Substitutions in a nanobody directed at a FeoA-like protein

The target, a ferrous iron transporter FeoA-like domain-containing protein from unclassified Deltaproteobacteria, is modelled with this sequence: MTLDQVQVGSDFTISAIRARGEIRKRLVDMGFVHGANGKVLRKALLGDPIELRLGTYLISVRAAEAQNIEVGT

The starting binder is a nanobody (VHH) of 124 residues: QVQLVESGGGLVQPGGSLRLSCAASGFTISSYAVGWFRQDPGKEREFVAALDESRGSTAYADSVKGRFTISRDNAKNTLYLQMNNPKPEDTAVYYCARVEILGGFIIIRLDAYWGQGTQVTVSS

Folding the sequences together gives this model.
Amino acid sequence: MTLDQVQVGSDFTISAIRARGEIRKRLVDMGFVHGANGKVLRKALLGDPIELRLGTYLISVRAAEAQNIEVGT
Amino acid sequence: QVQLVESGGGLVQPGGSLRLSCAASGFTISSYAVGWFRQDPGKEREFVAALDESRGSTAYADSVKGRFTISRDNAKNTLYLQMNNPKPEDTAVYYCARVEILGGFIIIRLDAYWGQGTQVTVSS
Repeated sequence: MTLDQVQVGSDFTISAIRARGEIRKRLVDMGFVHGANGKVLRKALLGDPIELRLGTYLISVRAAEAQNIEVGT
Repeated sequence: QVQLVESGGGLVQPGGSLRLSCAASGFTISSYAVGWFRQDPGKEREFVAALDESRGSTAYADSVKGRFTISRDNAKNTLYLQMNNPKPEDTAVYYCARVEILGGFIIIRLDAYWGQGTQVTVSS
């Protein structure tokens, strides 16, 4: 599944990142790597944007970008 | 050393307006992406708005879009949040922080420099 499909309050584990280029590099530098754990904190109505915690970061992300991050729950 | 000092909070009536200020020192505000966050007691901080003028980017949480405006004054090294038509659900402590904007991501370290915040209370 992708990150945009994770329910509010649920933990997730990164399995893959489909982003490319500098966006991918920066995400990896921040810990968006295979096996990294996070938690979805909040979603607006219809799931966009998504607020989450990953490691030491608080992140607000558009659902379209979250579709590029594969996760397990 | 990096400091961010929020001010301008207070009691405001629904439909009124309020402008929050964030005075920055220890860095040049125009060289960074900066943003506003808010927090209710016992809850996680929530993104409100962000500005990266070097890339010409602004972003707003859907809950405040069209009502709040983020801006800055480079001469005063100060970030602003203009809160128009506030609602009771906008009641919170408001914080400013340096952020990173990366495509559709707005990212801040949980242990980043946070000031004391400024309380905004929207009465009925």

The site centres on a target strand that pairs with the binder's CDR3 loop. Backbone hydrogen bonds join binder Gly104, Ile106, Ile108 and Leu110 to target Arg62, Ser60, Leu58 and Thr56, respectively. Alongside lies a target helix bearing Ile23, Arg26, Leu27 and Met30, while the binder's framework reaches target Leu41, Arg42, Glu51 and Arg53. Numbering is sequential along each chain and follows no antibody scheme.

All structures and binding outcomes here are predicted, and none is measured. Each variant is made from the best design so far, called the reference, and compared with it.

The first variant carries I106L and I108L. Both isoleucines pair with the target strand through their backbones, and Ile108 also rests against target Leu58. Predicted affinity is about the same, so the starting design remains the reference. The leucines preserve these contacts, and binder Asp111 now meets target Thr56. Exchanging one aliphatic isomer for another probably matters little to backbone pairing.

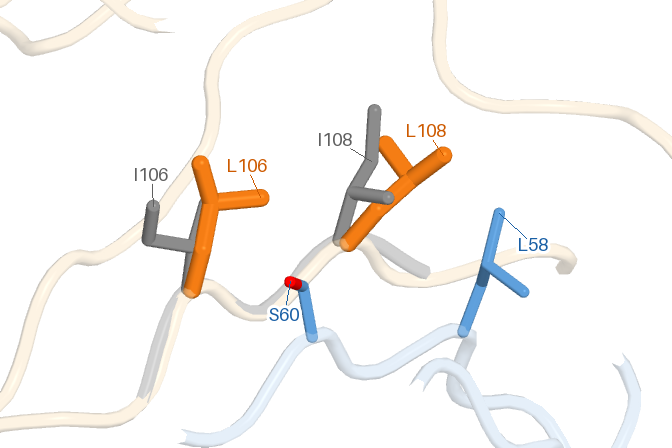
I106L and I108L beside target Leu58 and Ser60, with old side chains in gray, new ones in orange and target residues in blue. Dashes in these pictures mark polar contacts in a single prediction; a bond that most other predictions lack is treated as absent in the text.

I106V shortens the residue whose backbone bonds to target Ser60. Predicted binding is essentially unchanged, and the substitution is not kept. Valine makes the same bond, which suggests that isoleucine's extra carbon contributes little.

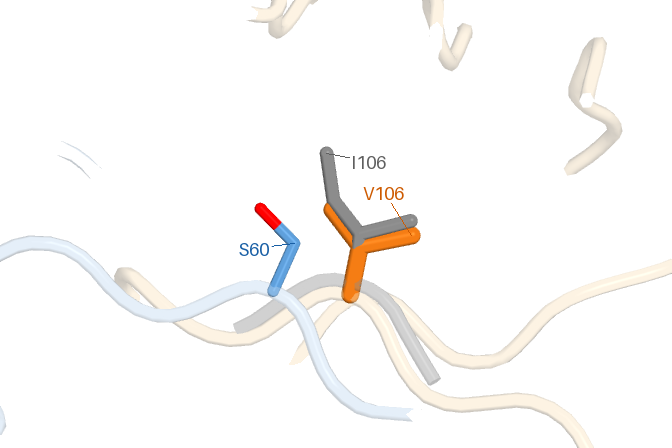
I106V next to target Ser60.

L102H and F105V alter two hydrophobic residues. Binder Leu102 lies against target Arg26 and Met30, and Phe105 sits among target Leu27, Val61, Glu65 and Ile69. Predicted affinity decreases sharply. No reliable bound arrangement emerges, but valine may underfill the space left by the ring, and histidine may be too polar for the helix surface.

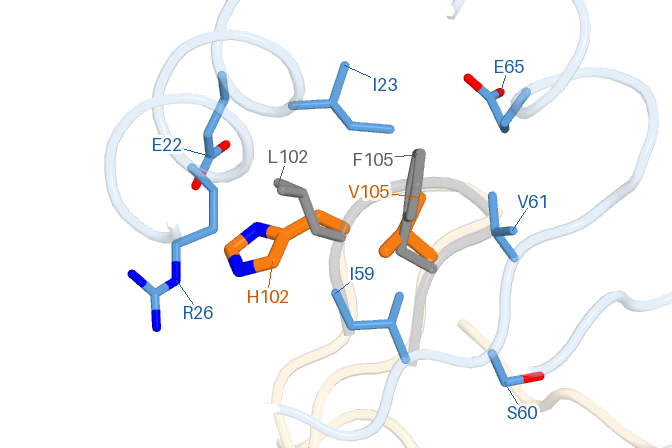
L102H and F105V with target residues including Ile23, Arg26, Val61 and Glu65.

G104S adds a small polar side chain where glycine bonds to the backbone of target Arg62. This is predicted to impair binding, so glycine stays. The complex is too uncertain to show why. Glycine permits backbone angles that other residues disfavor, and this version of the loop may benefit from that freedom.

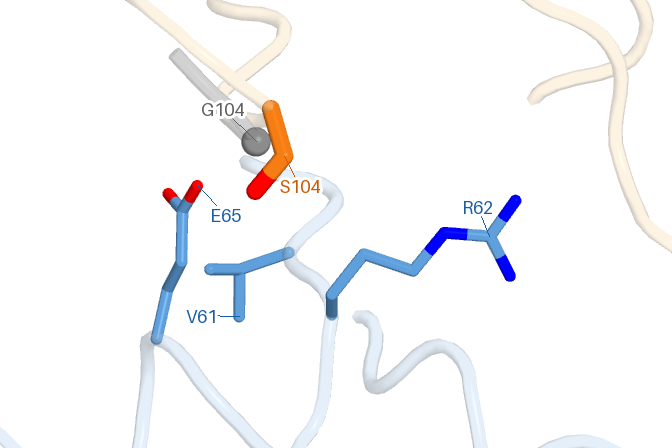
G104S near target Val61, Arg62 and Glu65.

Next, L102F enlarges the leucine touching target Arg26 and Met30, while I106M replaces the isoleucine paired with target Ser60. Predicted affinity decreases. Phenylalanine additionally reaches target Leu27 and methionine leans on Ser60, but binder Glu100 loses its salt bridge to target Arg26, and binder Phe47 its backbone hydrogen bond to target Glu51. The added packing may come at the expense of more valuable polar contacts.

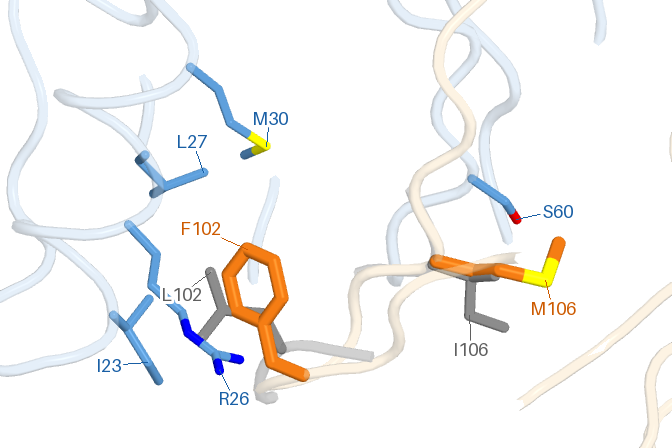
L102F and I106M with target Ile23, Arg26, Leu27, Met30 and Ser60.

R109L and L110Y change the far end of the paired segment. Binder Arg109 lies along target Tyr57, and Leu110 contacts target Arg53, Thr56, Tyr57 and Leu58. The pair is predicted to impair binding. The binder cannot be placed with confidence, so the lost charge and the bulky new ring both remain possible causes.

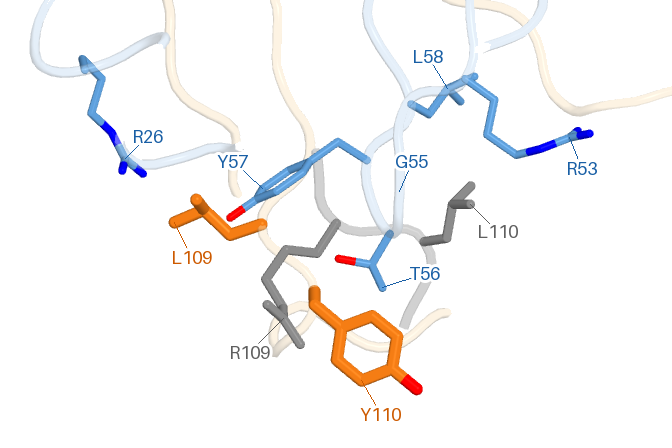
R109L and L110Y, overlaid on the reference pose, near target Arg53, Thr56, Tyr57 and Leu58.

L102P replaces the leucine against target Arg26 and Met30, and G103A replaces a glycine that only grazes target Ile23. A large decrease in predicted affinity follows, with no dependable model of the complex. Both substitutions restrict the backbone, so together they may keep the loop from turning as it needs to.

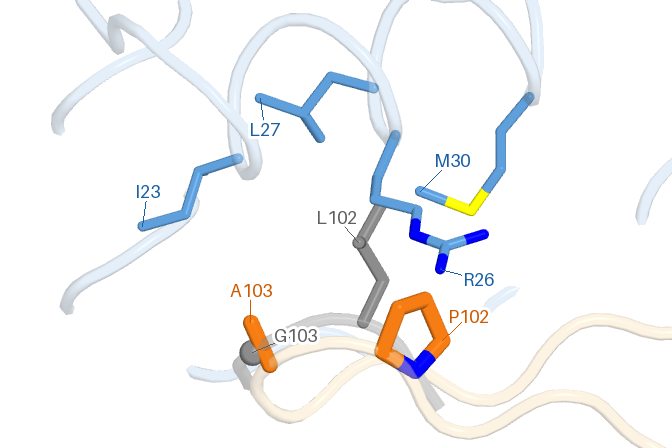
L102P and G103A facing target Ile23, Arg26, Leu27 and Met30.

G104K and I108D put charges at the positions paired with target Arg62 and Leu58. They are predicted to impair binding severely. The new contacts are uncertain, but lysine would approach a positive arginine, and aspartate would have to shed water to lie against a leucine.

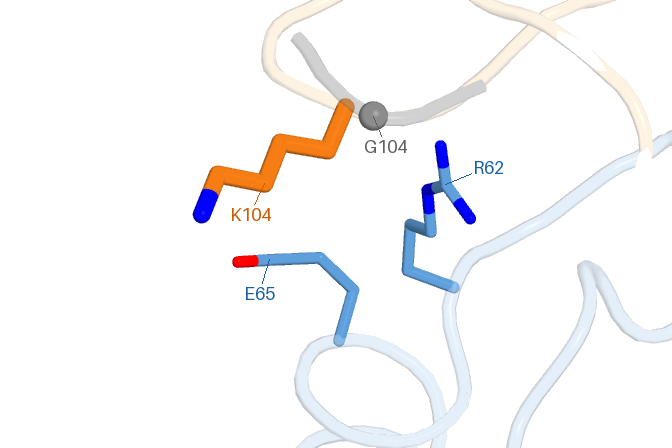
G104K beside target Arg62 and Glu65.

I108H, on its own, replaces the isoleucine resting on target Leu58. Predicted affinity decreases, and no trustworthy pose is found. A polar ring is probably a poorer partner for that leucine than an aliphatic side chain.

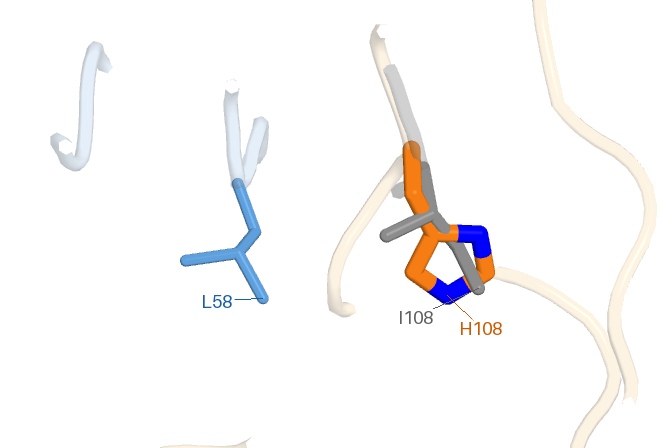
I108H next to target Leu58.

F105H changes the ring lodged among target Leu27, Val61, Glu65 and Ile69, while R109G removes the side chain lying on target Tyr57. Predicted affinity decreases greatly, and the bound geometry is unresolved. Burying a polar ring could be costly, as could loosening the strand with glycine. The variant does not separate the two.

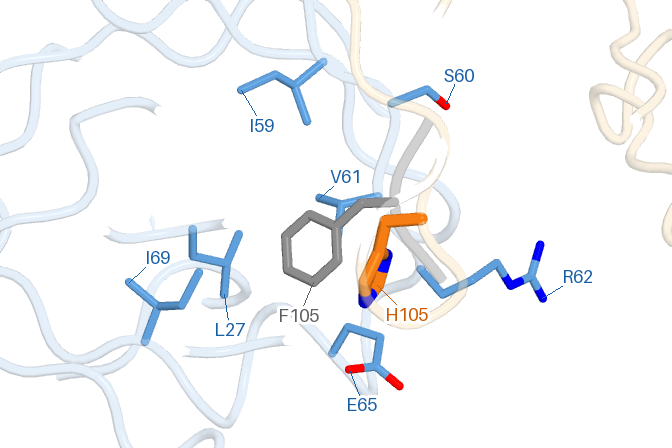
F105H, overlaid on the reference pose, among target residues including Leu27, Val61, Glu65 and Ile69.

I107G removes the side chain that contacts target Met30, Tyr57 and Ile59. It is predicted to impair binding. Glycine only brushes these residues and target Leu58. Binder Ile101 gains a backbone hydrogen bond to target Arg26 and binder Phe105 reaches target Phe32, but these apparently cannot repay the lost hydrophobic packing.

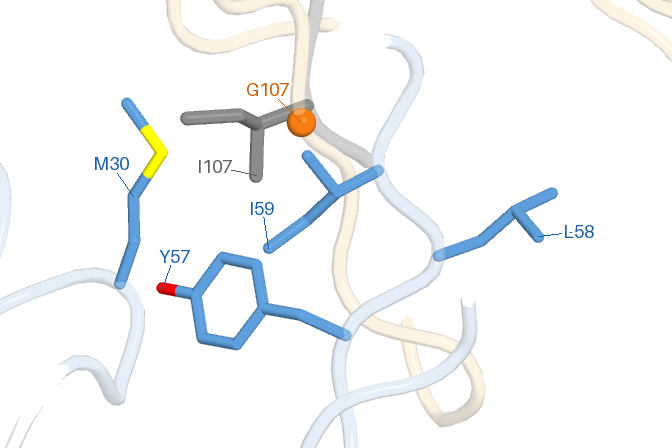
I107G with target Met30, Tyr57, Leu58 and Ile59.

G103K gives a long side chain to the position grazing target Ile23, and I108V trims the residue on target Leu58. Predicted affinity increases, and both substitutions enter the reference. Lysine now packs against Ile23, valine retains the bond and packing with Leu58, and binder Asp111 meets target Thr56. The hydrocarbon stem of lysine plausibly covers a hydrophobic patch, although neither substitution can be credited alone.

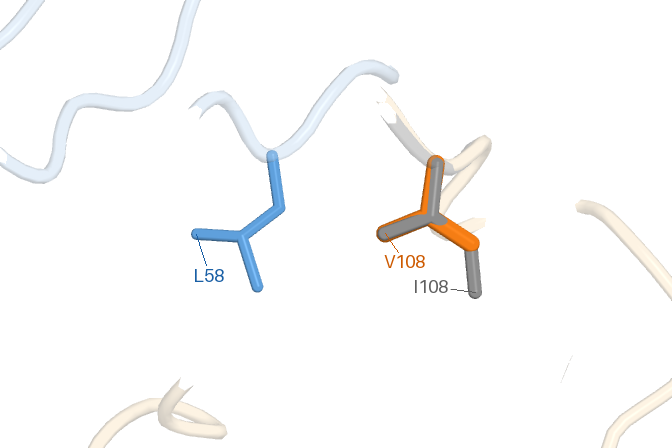
I108V next to target Leu58.

G104D and L110P change both ends of the pairing, where glycine bonds to target Arg62 and leucine bonds to target Thr56 while touching Arg53, Tyr57 and Leu58. Predicted affinity holds about level, and the reference stands. Aspartate contacts target Arg62 and the like-charged Glu65, proline touches only Thr56 and Tyr57, and both backbone bonds disappear. Binder Phe37 and Val108 stop packing against Leu58, and binder Glu44 loses its salt bridge to Arg53. Target Arg42 gains a salt bridge from binder Asp40, but also contact with the like-charged binder Lys43. These contacts do not readily explain why so many losses are tolerated.

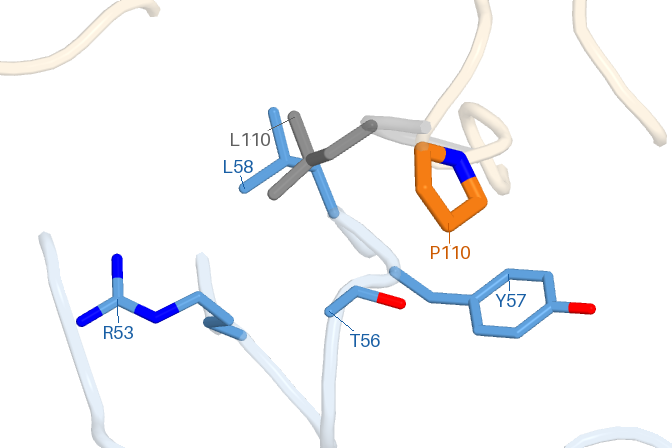
L110P with target Arg53, Thr56, Tyr57 and Leu58.

I106V is now tried in the updated reference, again at the residue paired with target Ser60. There is no appreciable change in predicted affinity, and isoleucine stays. The backbone bond persists, and binder Glu44 picks up a backbone hydrogen bond to target Arg42. Position 106 again seems to act mainly through its backbone.

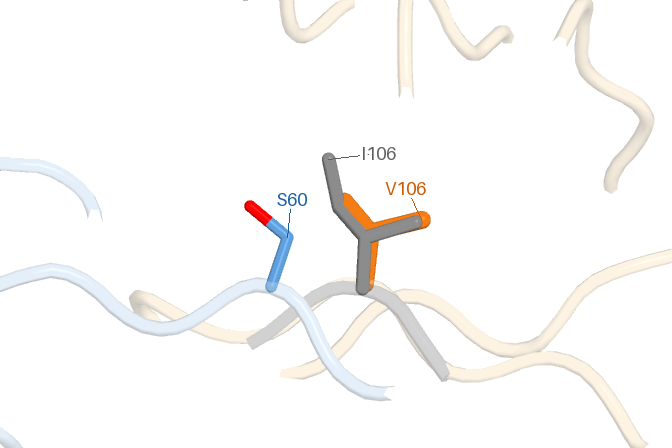
I106V beside target Ser60.

E100K reverses the charge of a residue that forms a salt bridge with target Arg26 and touches Met30, while V108I restores isoleucine against target Leu58. The combination is predicted to impair binding greatly and gives no reliable pose. Since the starting design accommodates Ile108, repulsion between the new lysine and Arg26 is the likelier cause, though it is not tested alone.

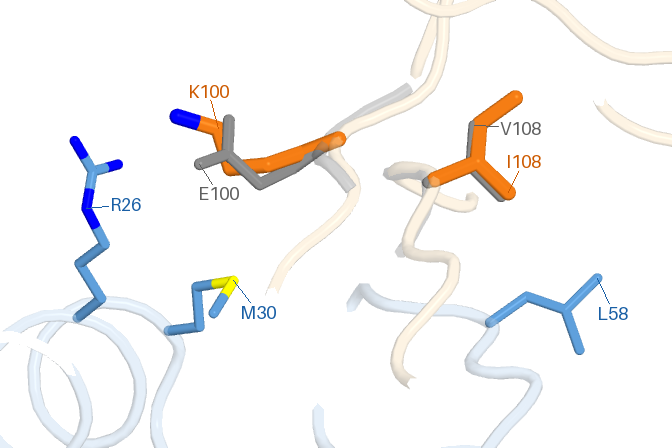
E100K and V108I with target Arg26, Met30 and Leu58.

G104S again replaces the glycine bonded to target Arg62, now in a loop carrying Lys103 and Val108. It is predicted to improve binding and joins the reference. Serine packs against Arg62 and hydrogen-bonds to its backbone. Binder Asp62 regains a salt bridge with that arginine, and binder Phe105 reaches target Phe32. The same substitution is unfavorable in the starting design, so the intervening changes may have reshaped the loop to accommodate it.

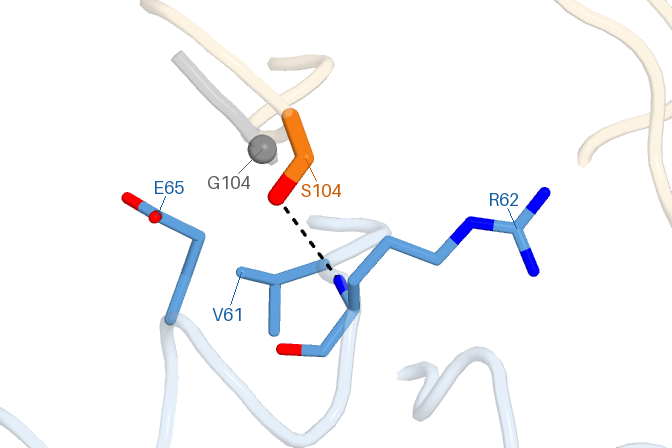
G104S with target Val61, Arg62 and Glu65.

I106R puts a charge on the residue paired with target Ser60, and D111L removes one from the residue touching target Thr56. Predicted affinity decreases steeply. Without a credible complex the cause is unclear, although the new arginine could be repelled by the arginines around this site.

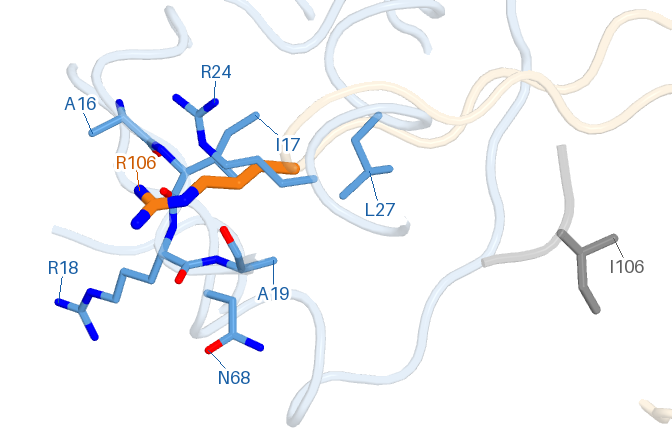
I106R, overlaid on the reference pose, with target residues including Ile17, Arg18, Arg24 and Leu27.

D52S changes a CDR2 residue with no steady target contact, and L102V shortens the leucine on target Arg26 and Met30. Predicted affinity increases, and both are carried forward. Serine likewise makes no lasting contact. Valine now touches target Ile23, Arg26 and Leu27, and binder Ile101 gains a backbone hydrogen bond to Arg26. The compact side chain may let the loop settle closer to the helix, but an indirect effect of D52S cannot be excluded.

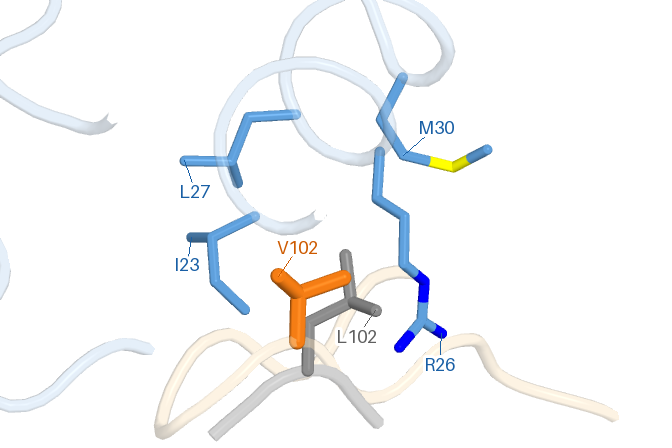
L102V facing target Ile23, Arg26, Leu27 and Met30.

S104F replaces the serine against target Arg62 with a large ring, and V108D makes the partner of target Leu58 acidic. Together they are predicted to impair binding severely, leaving the pose uncertain. The ring may crowd the turn, and the result agrees with the other losses involving polar residues at position 108.

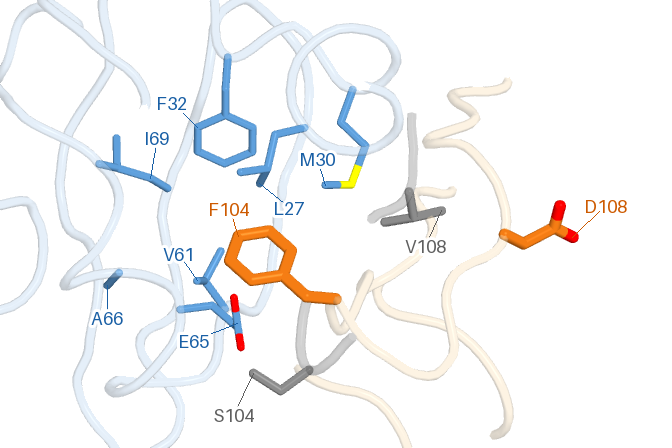
S104F and V108D with target residues including Leu27, Phe32, Val61 and Ile69.

The best design overall carries D52S, L102V, G103K, G104S and I108V. Its predicted binding is far better than that of the starting design, and its interface is modelled with moderate confidence. Its sequence is: QVQLVESGGGLVQPGGSLRLSCAASGFTISSYAVGWFRQDPGKEREFVAALSESRGSTAYADSVKGRFTISRDNAKNTLYLQMNNPKPEDTAVYYCARVEIVKSFIIVRLDAYWGQGTQVTVSS

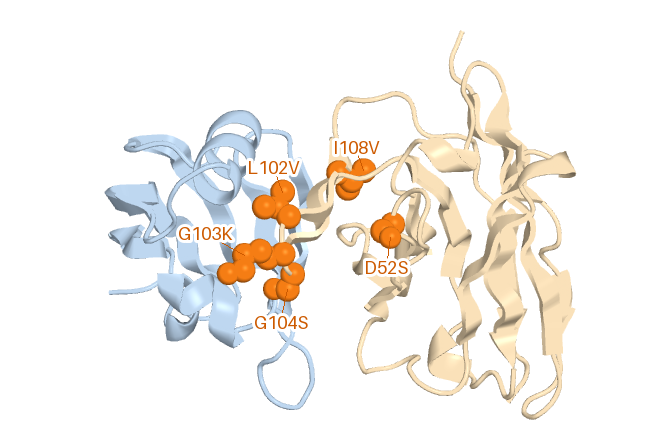
The final complex, with the target in pale blue, the binder in pale orange and side chains that differ from the start as orange spheres.

Against this target, the predictions favor a CDR3 that pairs with the exposed strand and covers the hydrophobic surface beside it. Binder Phe105 supplies a large nonpolar ring, Ile107 covers target Met30, Tyr57 and Ile59, and position 108 needs an aliphatic partner for target Leu58. Position 106 accepts isoleucine, leucine or valine. Binder Arg109 and Leu110 pack around target Tyr57, though one variant with proline at 110 is tolerated, and the unaltered framework extends the interface.

Near the helix, the favored binder combination is an acidic Glu100 facing target Arg26, a compact Val102, a small Ser104, and Lys103, which in the final model lies on target Ile23 and forms a salt bridge with target Glu65. Serine at 104 helps only in the loop already carrying Lys103 and Val108, so it should be judged with its neighbours. The predictions disfavor glycine at 107 and polar residues at 108. On the weaker evidence of paired substitutions, they also disfavor a smaller or more polar residue at 105, rings or proline at 102, large side chains at 104, and positive charge at 100 or 106.